# Mutating a nanobody against the NF-X1 R3H domain

The nanobody covers a mostly helical surface on the R3H domain of the human transcriptional repressor NF-X1, where a row of glutamates runs beside valines and a tyrosine. Every structure and binding outcome here is computed rather than measured.

Target: LKFVSDVEKEMETLVEAVNKGKNSKKSHSFPPMNRDHRRIIHDLAQVYGLESVSYDSEPKRNVVVTAIR

Starting binder: QLQLVESGGGLVQAGGSLRLSCTASGRAYNMGWFRQGPGKEREFVASIIYIGDSTYYADSVKGRFTISRDNAKNTLYLQMNSLKSEDTAVYYCAKLLLIDILLGGRALVGGLVWGKGTRVTVSS

In silico complex, binder last:
Amino acid sequence: LKFVSDVEKEMETLVEAVNKGKNSKKSHSFPPMNRDHRRIIHDLAQVYGLESVSYDSEPKRNVVVTAIR
Amino acid sequence: QLQLVESGGGLVQAGGSLRLSCTASGRAYNMGWFRQGPGKEREFVASIIYIGDSTYYADSVKGRFTISRDNAKNTLYLQMNSLKSEDTAVYYCAKLLLIDILLGGRALVGGLVWGKGTRVTVSS
Repeated sequence: LKFVSDVEKEMETLVEAVNKGKNSKKSHSFPPMNRDHRRIIHDLAQVYGLESVSYDSEPKRNVVVTAIR
Repeated sequence: QLQLVESGGGLVQAGGSLRLSCTASGRAYNMGWFRQGPGKEREFVASIIYIGDSTYYADSVKGRFTISRDNAKNTLYLQMNSLKSEDTAVYYCAKLLLIDILLGGRALVGGLVWGKGTRVTVSS
């Protein structure tokens, strides 16, 4: 449960930063993690209206999420 | 820091209607309503998620209560129809995470922000 809540808090922070800031676009890179955790990030990104893309190969593979206003 | 202020509580006859409001000092994303009746534990009433405005209700209020919000005003609403004496409680607005909603409010892991509550009394 802590992983999910931590990811949600980061996504809310990212959305808020784009809504309040001058920039209409902002990204956040999550650290490398396993496929199950990366899938959770992709699923949560959809709920928060964020773009999400995985980069690199294992074991460096991570997800980058992007908020666009 | 996010602040929540409930309003709209009062005395109403059974069968009547009342609309509660919760004004947030900023965007709260996922939100919900809880209530605490006399001598009872706080219980989940309704919640709404950020994207798509999907809603969830406790069985005891389905079909009678409607949660909604106005994002431009940072305001959450609870429309309560067909009120019963069992609905008498202090009603609280809360900021939630999605995981809190999926767990039905039973394991509140999101570092919740609560309002101070608004009292609803349903008389016969």

Numbering is sequential along each chain, not an antibody scheme. At the start, binder Tyr29, Lys95 and residues 97 to 99 engage the target between Leu1 and Glu16, while binder Asn30, Tyr50 and Ile51 gather around target Tyr48. Each step mutates the current lead, the best binder so far.

## Leu97 to Glu

Problem: What does a negative charge do here?

Solution: Predicted affinity falls sharply. Leucine rests against target Ser5, Glu8 and Lys9, whereas the mutant cannot be placed reliably. Repulsion from Glu8 is a plausible cause.

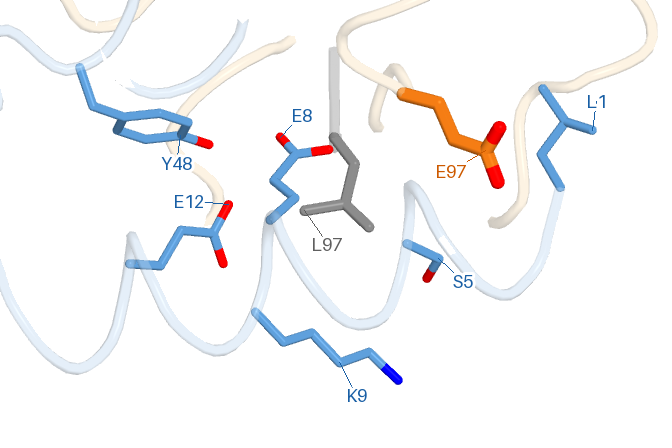
Leu97 to Glu near target Ser5, Glu8 and Lys9, with the old side chain gray, the new orange and target residues blue. Throughout, dashed lines are the polar contacts of just the one model drawn; only those that persist from model to model count as bonds in the text.

## Tyr29 to Ile

Problem: How does a branched side chain compare with the ring?

Solution: Predicted binding is reduced. Tyrosine lies on target Glu12 and Val15 and hydrogen-bonds to Glu16. The mutant yields no trustworthy complex, perhaps because isoleucine cannot span that patch.

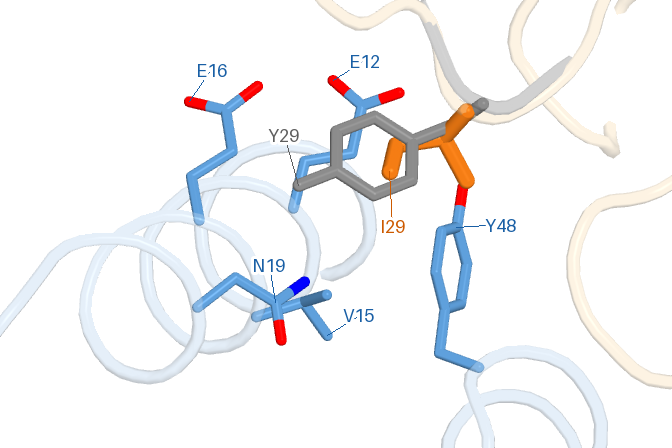
Tyr29 to Ile near target Glu12, Val15 and Glu16.

## Tyr29 to Phe

Problem: What if only the hydroxyl goes?

Solution: Predicted binding is improved, making this the current lead. Phenylalanine gives up the hydrogen bonds but lies against target Glu12, Val15, Glu16 and Tyr48. Binder Arg27 gains a salt bridge to Glu16, which may compensate.

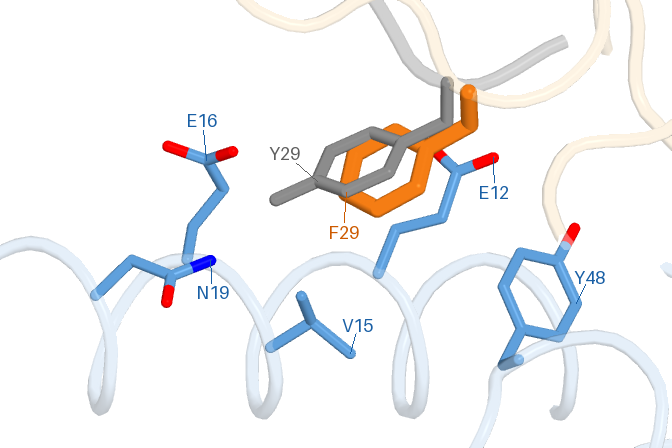
Tyr29 to Phe beside target Glu12, Val15, Glu16 and Tyr48.

## Ile49 to Thr and Val109 to Leu

Problem: What follows from shrinking one side chain and lengthening another?

Solution: Predicted affinity rises, and both mutations are kept. Binder Thr49 settles against target Val47, which isoleucine only grazes, while position 109 stays peripheral. Binder Arg27 gains contact with target Val15 and Asn19, though binder Ile51 and Leu97 lose some packing. Neither mutation can be credited alone.

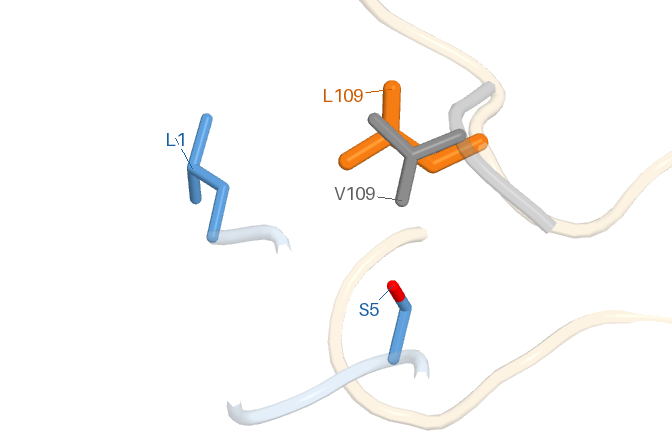
Val109 to Leu near target Leu1 and Ser5.

## Ile51 to Asn

Problem: How does an amide fare here?

Solution: It is predicted to improve binding and joins the current lead. Isoleucine only skims target residues 46 to 49. Asparagine hydrogen-bonds to the backbone of target Gln46, rests on Val47 and pairs with it backbone to backbone. Exposed backbone seems to suit a compact polar partner.

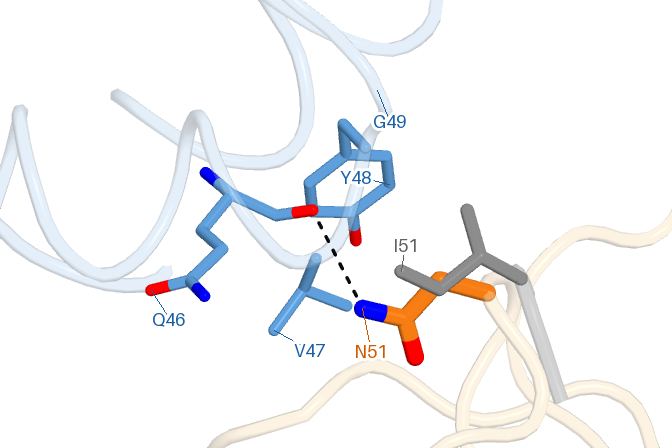
Ile51 to Asn beside target Gln46 and Val47.

## Thr49 to Ser and Ile99 to Leu

Problem: What do two conservative mutations do together?

Solution: The pair is expected to hurt. Leucine preserves isoleucine's contacts with target Leu1, Val4 and Glu8, but serine hardly reaches target Val47, and binder Leu98 leaves target Leu44. Losing threonine's methyl group may be responsible, though this step does not isolate it.

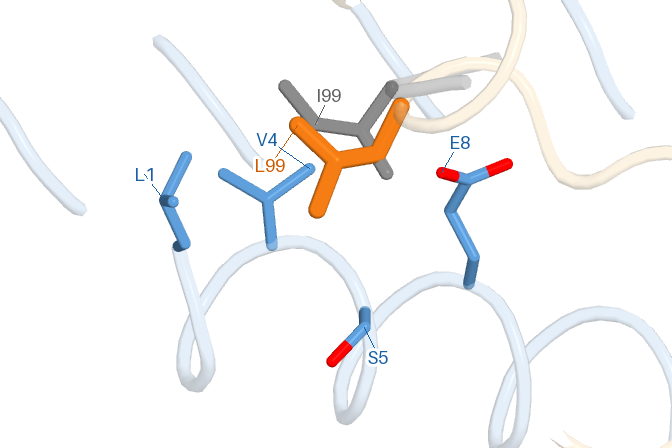
Ile99 to Leu near target Leu1, Val4 and Glu8.

## Asn30 to Asp

Problem: What if this amide becomes an acid?

Solution: Predicted binding is much weaker. Asparagine hydrogen-bonds to target Tyr48, while the mutant has no dependable placement. Aspartate's side chain cannot donate a hydrogen bond and adds negative charge near an acidic helix, and either could matter.

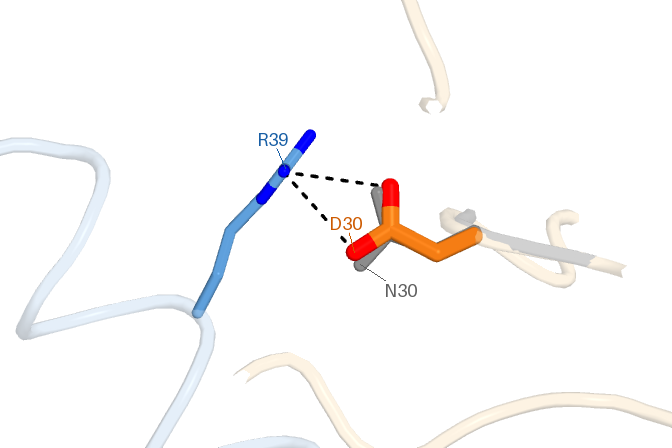
Asn30 to Asp with target Arg39, the old binder overlaid on the new pose.

## Tyr50 to Val

Problem: How does a small hydrophobe compare with this tyrosine?

Solution: Predicted affinity falls steeply. Valine retains contact with target Tyr48 and adds Val47, so local contacts do not explain the drop. The cost may be indirect: binder Arg27 switches its salt bridge from target Glu16 to Glu12, and binder Phe29 loses its packing there.

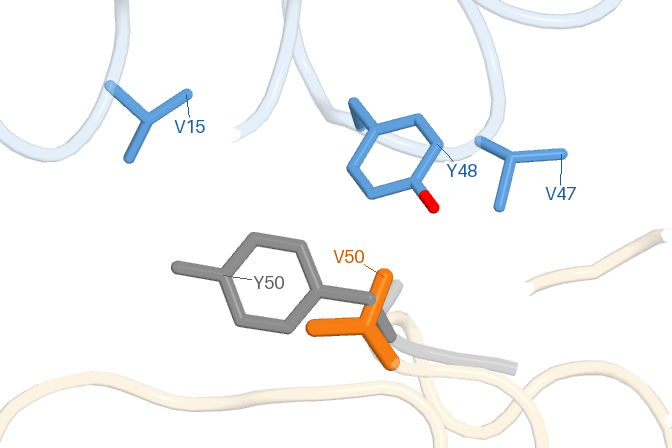
Tyr50 to Val near target Val15, Val47 and Tyr48.

## Asn30 to Trp

Problem: What does a large ring do at this position?

Solution: It is predicted to impair binding severely. Tryptophan leans on target Val47 and Tyr48, but asparagine's hydrogen bond disappears, as does the salt bridge from binder Arg27 to target Glu16. The bulk probably displaces its neighbours.

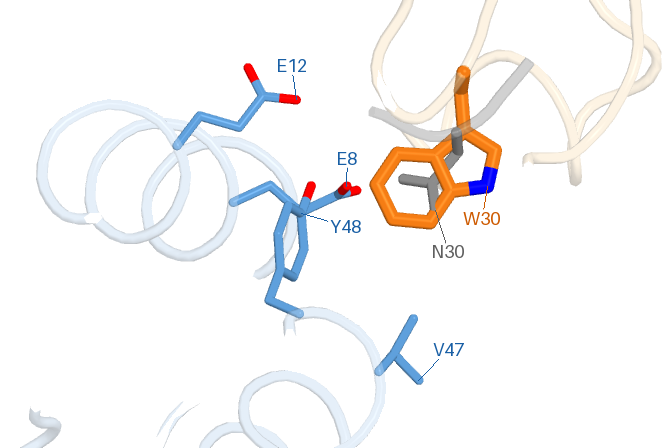
Asn30 to Trp beside target Val47 and Tyr48.

## Phe29 to Asn

Problem: What if a small amide replaces the phenyl ring?

Solution: Predicted binding is greatly reduced. Phenylalanine links target Glu12, Val15 and Glu16 with Tyr48, and no convincing complex emerges with asparagine, which is probably too small and polar.

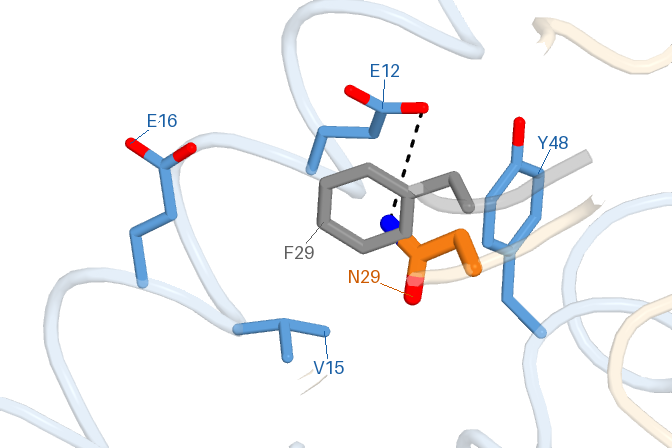
Phe29 to Asn near target Glu12, Val15, Glu16 and Tyr48.

## Asn51 to Tyr

Problem: How does a bigger hydrogen-bonding residue fare?

Solution: Predicted binding is weaker. Tyrosine covers target Val47, Tyr48 and Gly49 and bonds to the Tyr48 backbone, but forfeits asparagine's bonds to Gln46 and Val47. Those appear to be worth more than broader packing.

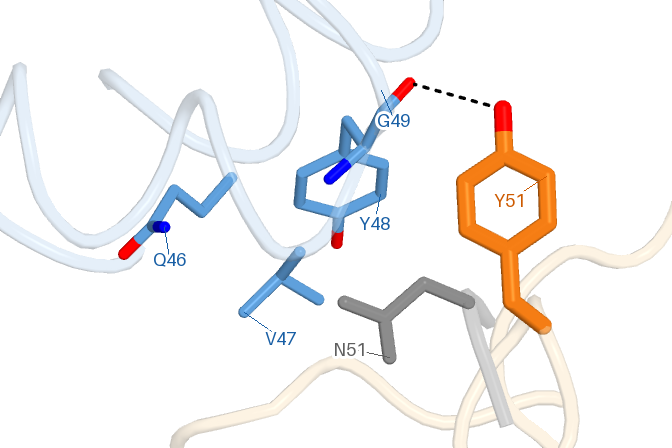
Asn51 to Tyr beside target Gln46 through Gly49.

## Arg27 to Gln

Problem: What happens without this positive charge?

Solution: Predicted affinity falls. Arginine stretches along target Val15, Glu16 and Asn19, forming a salt bridge with the glutamate. Shorter, neutral glutamine merely brushes Glu16 and Asn19, suggesting that reach, charge or both count.

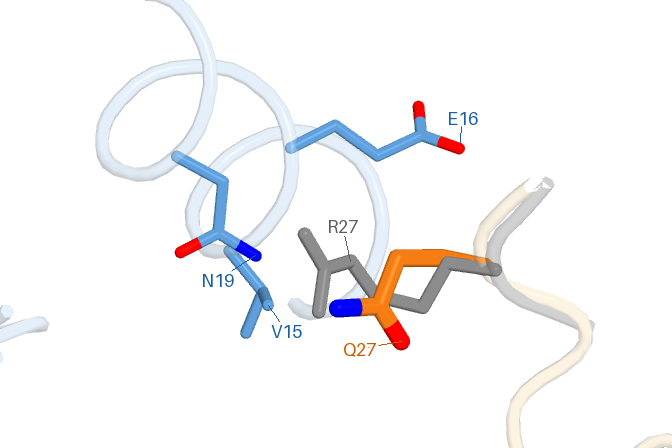
Arg27 to Gln near target Val15, Glu16 and Asn19.

## Ile99 to Asn

Problem: What if this hydrophobic residue turns polar?

Solution: Predicted binding is essentially unchanged, and the current lead keeps isoleucine. Asparagine still touches target Val4 and maintains the backbone's bond to target Glu8. A hydrogen bond to the backbone of target Leu1 may offset the packing lost there.

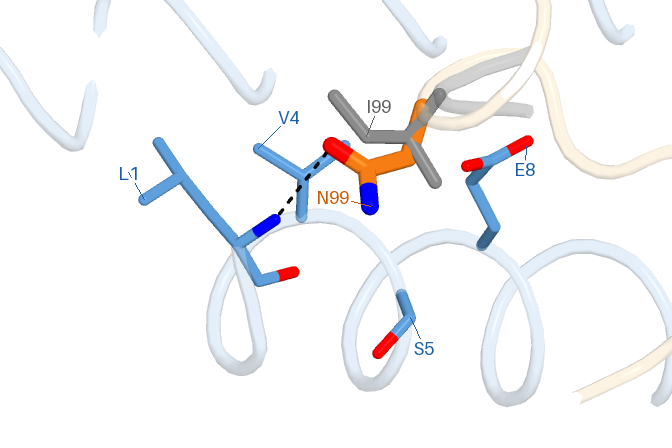
Ile99 to Asn beside target Leu1, Val4 and Glu8.

## Phe29 to Arg and Ile99 to Arg

Problem: How do two arginines fare opposite the glutamates?

Solution: They are expected to hurt badly. Phenylalanine's patch around target Val15 and isoleucine's around target Val4 are partly nonpolar, and the mutant cannot be positioned with confidence. Opposite charge apparently cannot replace fit, though each mutation's share is unknown.

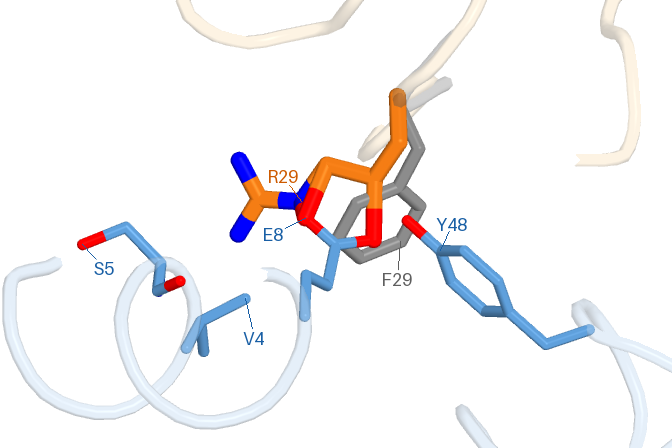
Phe29 to Arg with target Val4, Ser5, Glu8 and Tyr48, the old binder overlaid on the new pose.

## Phe29 to His

Problem: How does a polar ring compare?

Solution: Predicted binding is far weaker. Histidine hydrogen-bonds to target Glu12 and Glu16 in place of phenylalanine's broad packing, and binder Arg27 loses its salt bridge. Like tyrosine, histidine may compete with that arginine for Glu16.

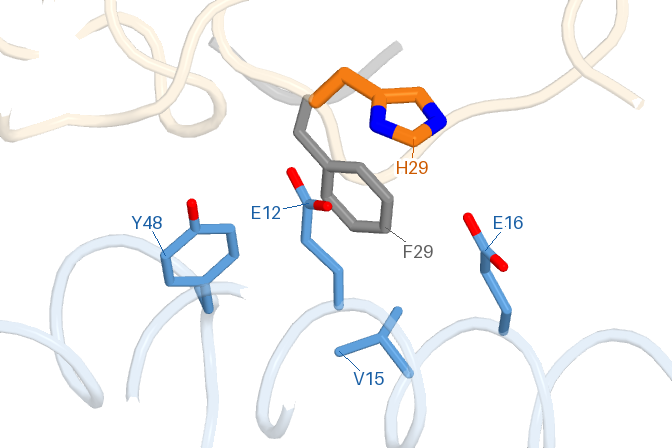
Phe29 to His beside target Glu12, Val15, Glu16 and Tyr48.

## Leu109 to Asp

Problem: What does an acid do in place of this leucine?

Solution: Predicted affinity stays about level, so the current lead stands. Leucine only grazes target Leu1 and Ser5, and aspartate makes no lasting contact, so little seems to be at stake.

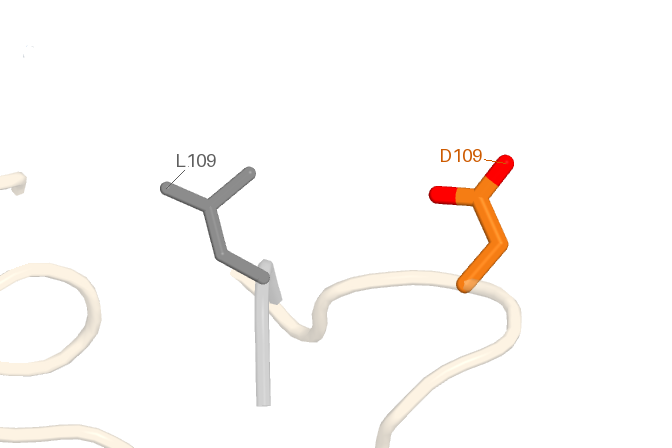
Leu109 to Asp, the old binder overlaid on the new pose, with no target residue near enough to draw.

## What this target wants

The best design carries Tyr29 to Phe, Ile49 to Thr, Ile51 to Asn and Val109 to Leu, and its predicted binding is far stronger than the start's.

Best binder: QLQLVESGGGLVQAGGSLRLSCTASGRAFNMGWFRQGPGKEREFVASITYNGDSTYYADSVKGRFTISRDNAKNTLYLQMNSLKSEDTAVYYCAKLLLIDILLGGRALLGGLVWGKGTRVTVSS

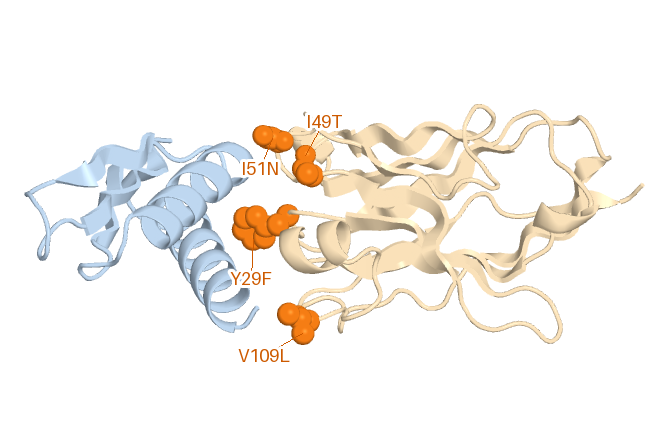
The final complex, target pale blue and binder pale orange, with side chains that differ from the start as orange spheres.

Along the acidic helix, the predictions favor a nonpolar ring at binder position 29 and arginine at 27, paired with target Glu16. Binder Lys95 forms a salt bridge with target Glu12, while binder Leu97 and the backbone of residues 98 and 99 engage target Glu8.

Around target Gln46 to Tyr48, they favor small neutral amides at binder positions 30 and 51, tyrosine at 50 and possibly threonine at 49. Position 99 tolerates asparagine, and 109 tolerates aspartate.

They argue against acids at binder positions 30 and 97, bulky rings at 30 and 51, valine at 50, and smaller or more polar residues at 29.